Scientist: The target is a bacterial ESAT-6-like protein.

Target sequence: MDEIRADYDRLENLANQFANQSQAIQQMLQKVRGAMDPLQNGGWIGRGSDSFFSEMQSEVLPASQRLQEALDEASRVTKQIVQTVKQAEEEASSPFRAS

Starting minibinder: MVEEFIKLFKENQKFVEELKEIAEKEDGEAGEQLKELYKELIKAMLKLAEKLLKAFDEFEEAKEEFEKIVEELKEELEEIEEEE

Folding the sequences together gives this model.
Amino acid sequence: MDEIRADYDRLENLANQFANQSQAIQQMLQKVRGAMDPLQNGGWIGRGSDSFFSEMQSEVLPASQRLQEALDEASRVTKQIVQTVKQAEEEASSPFRAS
Amino acid sequence: MVEEFIKLFKENQKFVEELKEIAEKEDGEAGEQLKELYKELIKAMLKLAEKLLKAFDEFEEAKEEFEKIVEELKEELEEIEEEE
């Protein structure tokens, strides 16, 4: 009933935080794309800005989406692990010690 | 915008560190699965950080070019005002 149960609560909170972070990244990606489109189409670009927009479009935004997907997966797997460990602990504390 | 990336990144670092602490204390298959999760998150965070650093370097070069343009225009304006 000690630190192990506190860890389950921390893991549940982490799973929720990973999902929140994933959604925040998704919303931020929509804002970044919305801000970048007018700047690229407006033609107001100094030397070097083409490289910045290219890096953003081809590398940064895809890497952000991969992190968003990794956070979603981490949320789902963490919740499943908590349930599996809780169930194993309840079975270990059962009056039946046959196995 | 850049500040939003930094804020989200720092928050994720805190959460991943807490996951690591729990994973190191948990034995068996659950501990192994938690360790794999934080490794994958760290890999994704590192990849994003590396791409952001490259984009920042490109942006800094553009800023430096405009700083030079501003200085040149200031010098031209000063010459005009001094000639009269």

Colleague: Every structure and outcome here is computed, so calling a variant better or worse reflects a prediction about its interface, not a measured affinity.

Scientist: What does L41A+L52K do to the starting design?

Colleague: The modelled interface deteriorates sharply. Both leucines are on the binder's second helix, where Leu41 sits against the target's Phe18, Ala70, Leu71 and Ala74, and Leu52 against its Val60. Alanine would leave a gap, and lysine brings charge to a nonpolar contact. Either could be responsible, but the variant has no reliable predicted placement to inspect. The starting design stays as the baseline.

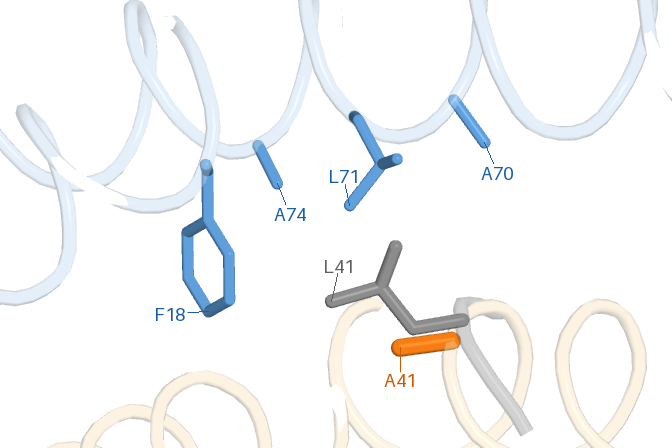
L41A, overlaid on the earlier design's pose near target Phe18, Ala70, Leu71 and Ala74, with the old side chain gray, the new one orange and target residues blue. Throughout, dashed lines are the polar contacts of just the one model drawn; the description keeps to bonds found in a majority of the models.

Scientist: And E11M+L41Y+A62I?

Colleague: It underperforms badly in silico. In the baseline, binder Glu11 only grazes target Gln21, and binder Ala62 just reaches the target's stretch from Arg47 to Ser49. Leu41 is much more involved, and tyrosine would push a larger ring and a hydroxyl into its hydrophobic patch. That is a plausible cause, though three replacements and an uncertain pose leave it unproven.

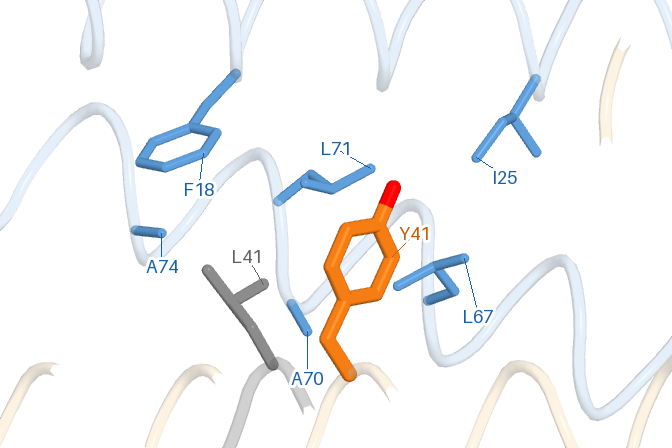
L41Y, overlaid on the earlier design's pose among target Phe18, Ile25, Leu67, Ala70, Leu71 and Ala74.

Scientist: What about E18D alone, on the first helix?

Colleague: The modelled interface holds level. Binder Glu18 forms a salt bridge with target Arg10 and lies against both that residue and Leu14. Aspartate is a carbon shorter, yet keeps the bridge and the Leu14 contact, so the extra reach seems dispensable. The baseline keeps glutamate.

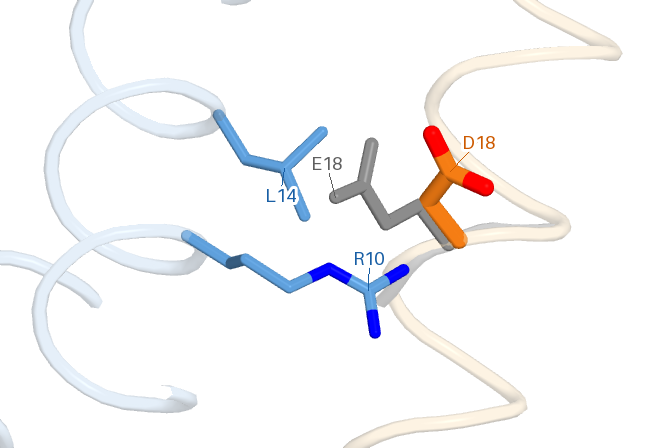
E18D beside target Arg10 and Leu14.

Scientist: How does E18R+L52V fare?

Colleague: Far below the baseline in silico, with no dependable pose. Arginine at binder position 18 would replace the attraction to target Arg10 with repulsion, while valine at 52 may be too short to reach target Val60. Their effects can't be separated.

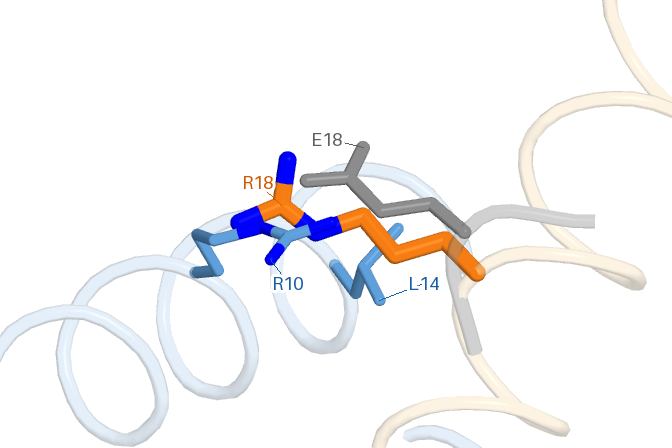
E18R, overlaid on the earlier design's pose next to target Arg10 and Leu14.

Scientist: Next is L48I+F66Y.

Colleague: That variant underperforms in silico, and its placement is uncertain. Binder Leu48 rests on the target's small Ala63 and Ser64. Isoleucine branches closer to the backbone and might fit that surface less well. Binder Phe66, on the third helix, has no consistent target contact, so any harm from tyrosine may come through the binder's own fold.

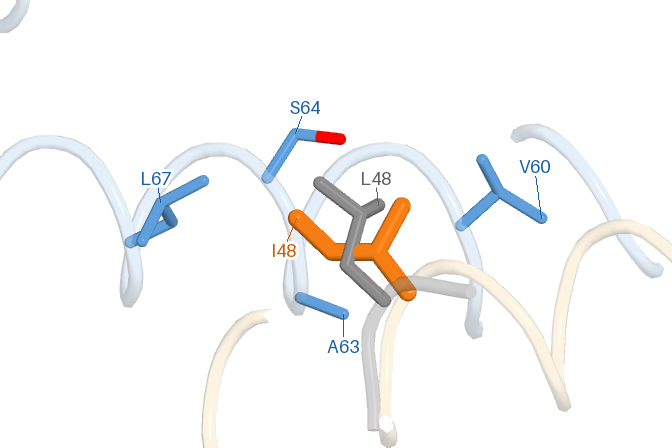
L48I with target Val60, Ala63, Ser64 and Leu67.

Scientist: What happens with I22M+M45R+L52H?

Colleague: The modelled interface deteriorates. In the baseline, binder Ile22 meets target Arg10 and Leu11, Met45 meets target Leu67, and Leu52 meets target Val60. Methionine keeps position 22 nonpolar, but arginine and histidine put polar groups against hydrophobic partners. That looks the likelier problem, although there is no trustworthy pose to confirm it.

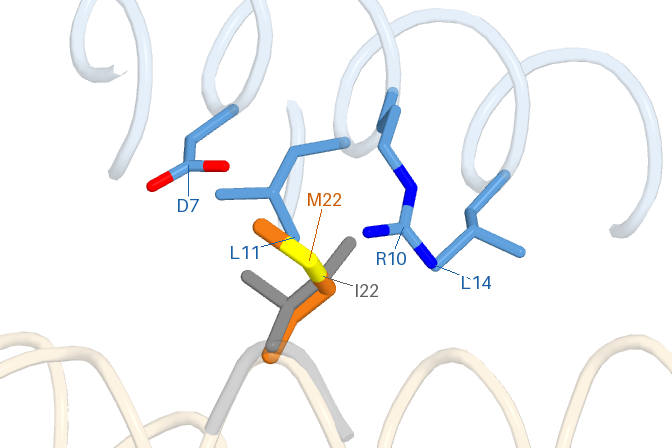
I22M near target Asp7, Arg10, Leu11 and Leu14.

Scientist: And L41F+E65L?

Colleague: It performs about like the baseline in silico, so it isn't adopted. Binder Phe41 keeps target Phe18 and Leu71 and trades Ala70 and Ala74 for Leu67. On the third helix, Leu65 gives up the glutamate's faint contact with target Arg47. Elsewhere, the binder gains contacts with target Met28, Val32 and Phe52, while its Glu18 and Ala44 lose some packing. Position 41 evidently accepts a ring, which suggests that size alone doesn't explain the tyrosine variant.

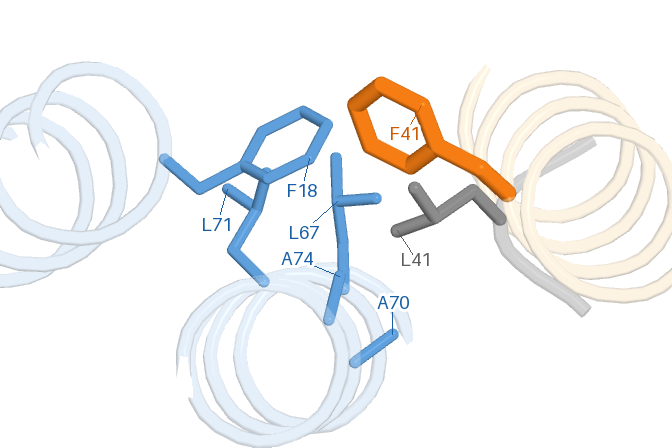
L41F among target Phe18, Leu67, Ala70, Leu71 and Ala74.

Scientist: Does K54R change anything?

Colleague: The modelled interface is essentially unchanged. Binder Lys54, late in the second helix, lies against target Glu55 and forms a salt bridge with it. Arginine does the same, so either positive side chain appears to serve. Lysine stays.

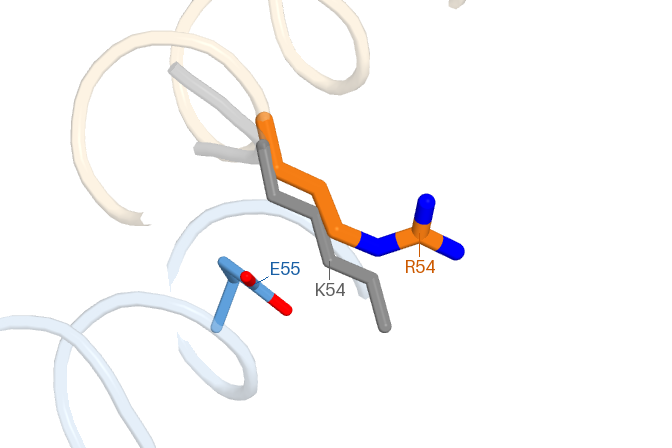
K54R beside target Glu55.

Scientist: What about E21R+L34V?

Colleague: This pair underperforms in silico and can't be placed with confidence. Binder Glu21 forms a salt bridge with target Arg10, which an arginine would repel. Binder Leu34, early in the second helix, spans target Leu11 and Ile81, and the shorter valine may not reach both. Either change could account for the drop.

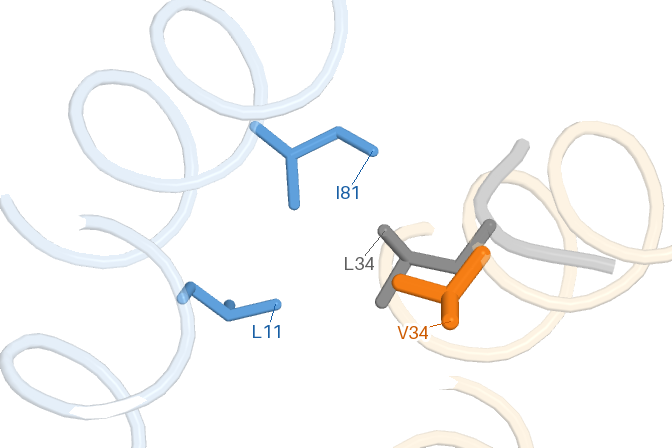
L34V with target Leu11 and Ile81.

Scientist: How about M45P+L48F?

Colleague: The modelled interface deteriorates, and the pose is again unresolved. Proline in the middle of the binder's second helix removes a backbone hydrogen bond and may kink it, besides giving up methionine's reach to target Leu67. Phenylalanine at 48 might crowd target Ala63 and Ser64, but it can't be judged apart from the proline.

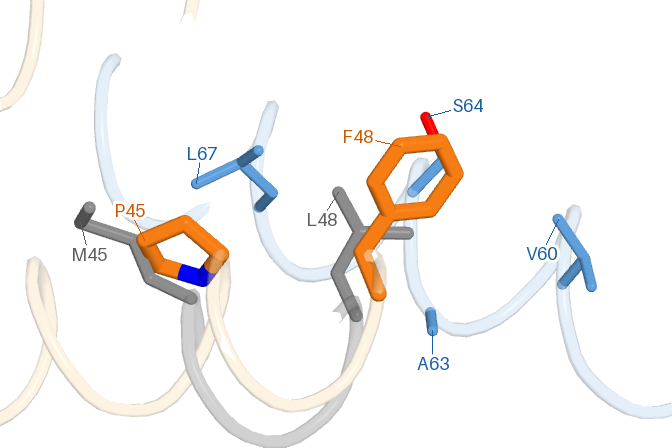
L48F and M45P near target Val60, Ala63, Ser64 and Leu67.

Scientist: What does L37R do?

Colleague: It outperforms the baseline by a wide margin in silico. Leu37, on the binder's second helix, touches target Ala74 and Val77. Arginine keeps both and extends to target Glu73. Its long carbon stem can presumably do the leucine's job while its positive tip approaches the acid, though no salt bridge is actually predicted. As the sole replacement, it earns the credit, and this variant becomes the baseline.

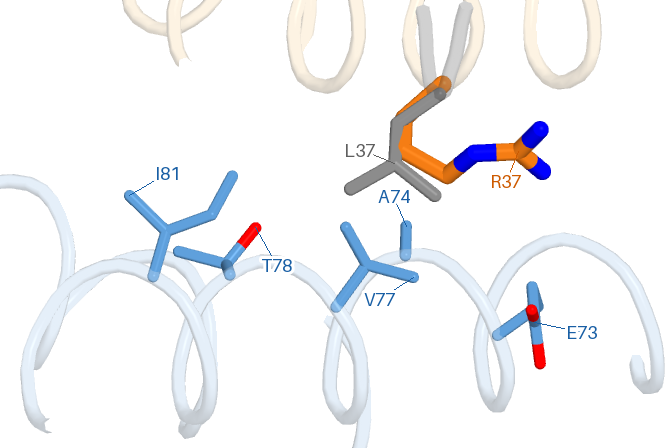
L37R with target Glu73, Ala74, Val77, Thr78 and Ile81.

Scientist: On that background, what about E11N+A55L?

Colleague: The modelled interface improves. Binder Ala55, at the end of the second helix, touches target Phe52 and Glu55, and leucine keeps those while reaching Val60. Binder Asn11 only brushes target Gln21, as the glutamate did. Elsewhere, binder Glu58 loses target Ser51, and binder Glu26 comes near the like-charged target Asp7. Fuller hydrophobic packing by Leu55 is the natural reading, but it isn't isolated. Both replacements enter the baseline.

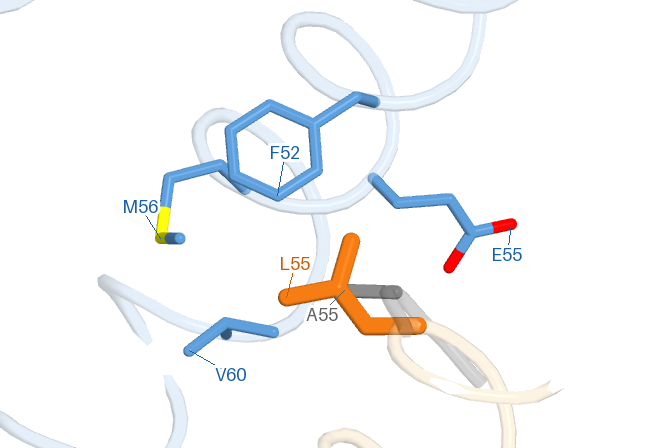
A55L with target Phe52, Glu55, Met56 and Val60.

Scientist: Next, L8Q+F15I, both on the first helix.

Colleague: The result is a tie in silico. Binder Leu8 lies against target Ile25, whereas glutamine hydrogen-bonds to target Gln21, including a bond involving backbone. Binder Ile15 keeps the phenylalanine's contacts with target Gln17, Phe18 and Gln21 but loses Leu14. Binder Phe5 also picks up target Val60, and binder Glu18 stops leaning on target Arg10. Gains and losses may cancel, and the baseline stands.

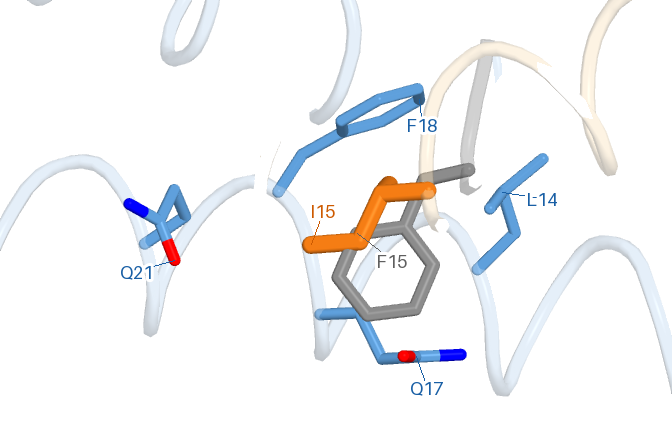
F15I near target Leu14, Gln17, Phe18 and Gln21.

Scientist: And E26R, in the loop after that helix?

Colleague: The modelled interface neither improves nor deteriorates. The replacement removes the like-charge pairing with target Asp7, but the arginine merely skims target Val85. Binder Ile22 gains a contact with target Asp7, while binder Met1 loses target Val32. The repulsion probably costs little in a loop, and Glu26 remains.

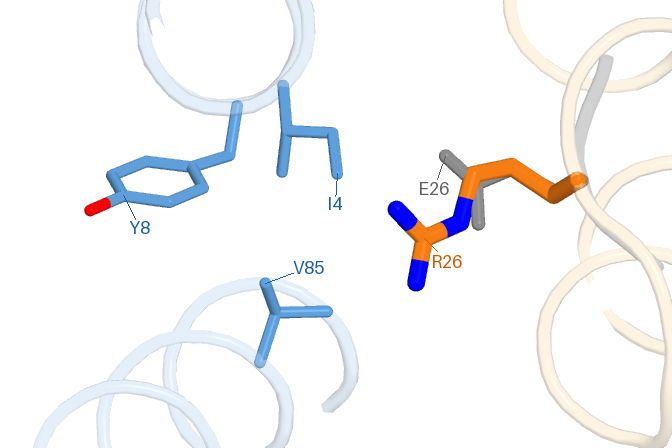
E26R with target Ile4, Tyr8 and Val85.

Scientist: What comes of F15A+I22Y?

Colleague: It roughly matches the baseline in silico and isn't kept. Binder Ala15 retains only target Phe18, losing Leu14, Gln17 and Gln21. Binder Tyr22 keeps target Leu11 and exchanges Arg10 for Asp7. The salt bridges from binder Glu18 and Glu21 to target Arg10 also disappear. The contacts don't explain why so much loss is tolerated. Tyrosine may compensate, or those interactions may matter less than they appear to.

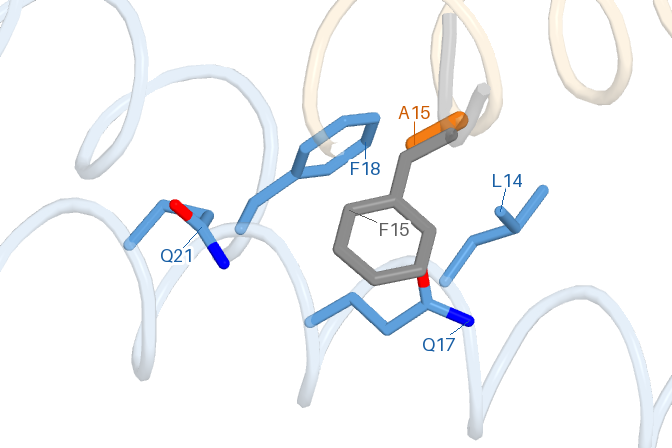
F15A near target Leu14, Gln17, Phe18 and Gln21.

Scientist: What about E32R?

Colleague: There is no appreciable change in the modelled interface. Position 32 is on the binder's second helix, but neither glutamate nor arginine makes lasting contact with the target, which presumably is why the charge reversal goes unnoticed. The baseline is retained.

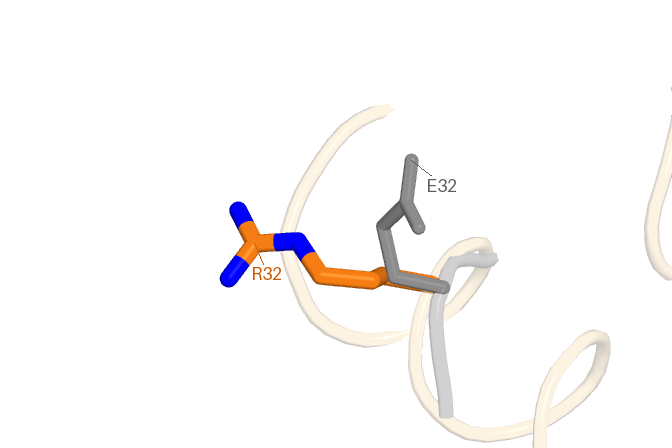
E32R, with no target residue close enough to be drawn.

Scientist: And F15W+E18Q+E26Y?

Colleague: The modelled interface deteriorates severely. Binder Trp15 keeps target Leu14, Gln17 and Phe18 but loses Gln21. Binder Gln18 stays on target Leu14 without the Arg10 salt bridge, and binder Tyr26 hardly reaches target Asp7. Farther away, binder Met1 and Leu52 lose target Val32 and Val60, while binder Phe59 gains target Phe52. The bulky tryptophan may shift how the helices sit, but that is a guess, since a variant that lost the same bridge held level.

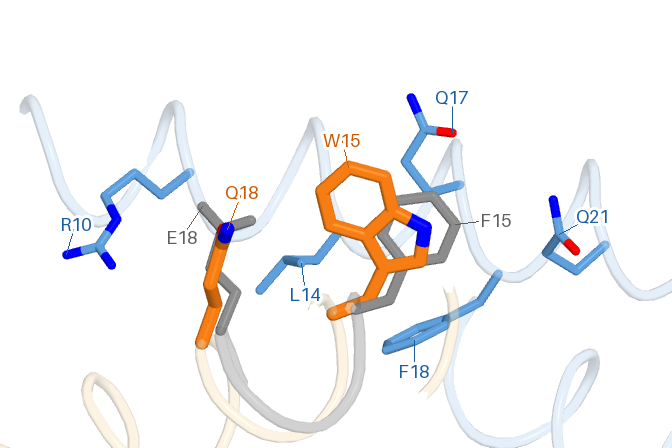
F15W and E18Q with target Arg10, Leu14, Gln17, Phe18 and Gln21.

Scientist: How does L8Q+N12T+Q33K do?

Colleague: It outperforms the baseline in silico and takes its place. Binder Gln8 again trades target Ile25 for hydrogen bonds to Gln21, and now also touches Met28. Binder Asn12 simply lay against target Gln21, but threonine hydrogen-bonds to it and reaches target Leu67 and Leu71. A side chain with both a hydroxyl and a methyl suits that mixed surface. Binder Lys33 only grazes target Val77 and Ile81, where the glutamine rested on Ile81.

Binder Phe5 also gains target Val32, Met56 and Val60, while binder Leu52 loses Val60 and binder Glu18 loses its packing against target Arg10. L8Q gave no net gain alongside F15I, so Thr12 is an appealing explanation, but no variant tests it alone.

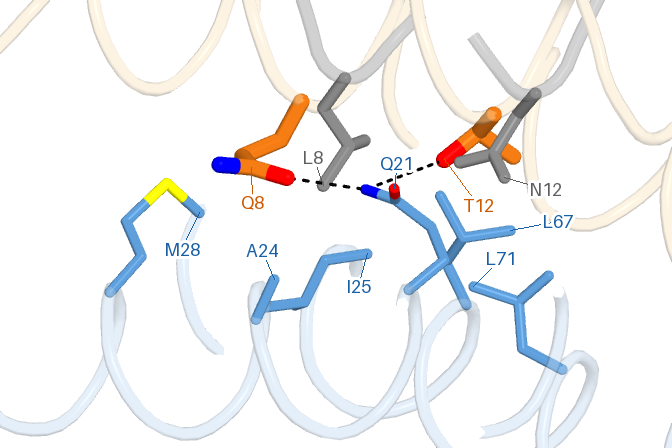
L8Q and N12T with target Gln21, Ala24, Ile25, Met28, Leu67 and Leu71.

Scientist: What about E18L?

Colleague: It comes out even in silico, so glutamate stays. Binder Leu18 keeps the contact with target Leu14 and gives up the salt bridge to target Arg10. That bridge seems optional here, perhaps because an exposed ion pair is worth little or because leucine's packing offsets it.

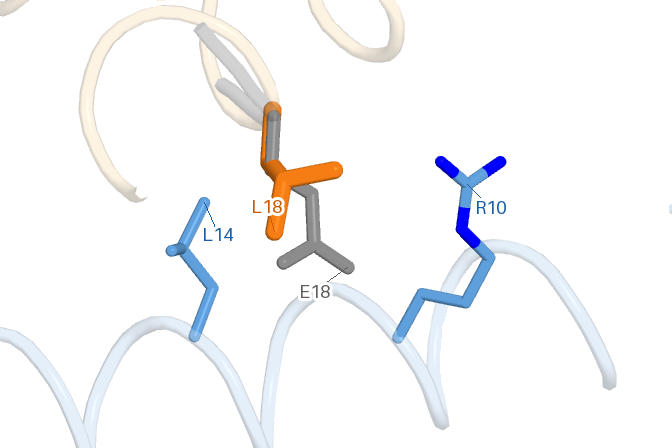
E18L beside target Arg10 and Leu14.

Scientist: Which design is best overall?

Colleague: The one carrying L8Q+E11N+N12T+Q33K+L37R+A55L. It far outperforms the starting design in silico, and its interface is predicted with confidence.

Final sequence: MVEEFIKQFKNTQKFVEELKEIAEKEDGEAGEKLKERYKELIKAMLKLAEKLLKLFDEFEEAKEEFEKIVEELKEELEEIEEEE

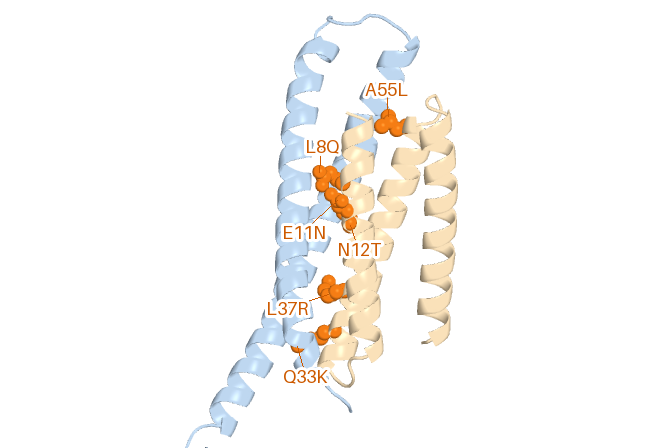
The whole final complex, with the target pale blue, the binder pale orange and side chains that differ from the start shown as orange spheres.

Scientist: So what does this target want from a binder?

Colleague: The predictions favor a long hydrophobic face across the binder's first two helices. Binder Leu34 covers target Leu11 and Ile81, Leu41 covers the patch around target Phe18 and Leu71, Met45 meets target Leu67, and Leu48 lies over target Ala63 and Ser64. Phenylalanine is also tolerated at 41. At one end, binder Phe5 and Leu55 share target Met56 and Val60.

They also favor polar groups with matching partners. The clearest case is arginine at binder position 37, reaching target Glu73 across Ala74 and Val77. Binder Gln8 and Thr12, hydrogen-bonding to target Gln21, have support only in combination. Lysine or arginine serves at binder position 54, opposite target Glu55. Acids facing target Arg10 appear optional, binder position 15 tolerates smaller side chains in the pairs tried, and charge reversal at 26 or 32 changes little.

The predictions argue against shrinking binder Leu34 or Leu41, putting polar groups at 41, 45 or 52, placing proline in the second helix, or facing target Arg10 with arginine. They also suggest caution about reshaping binder Leu48 or putting tryptophan at 15. Each of these warnings comes from variants with several replacements, so the individual culprits remain inferred.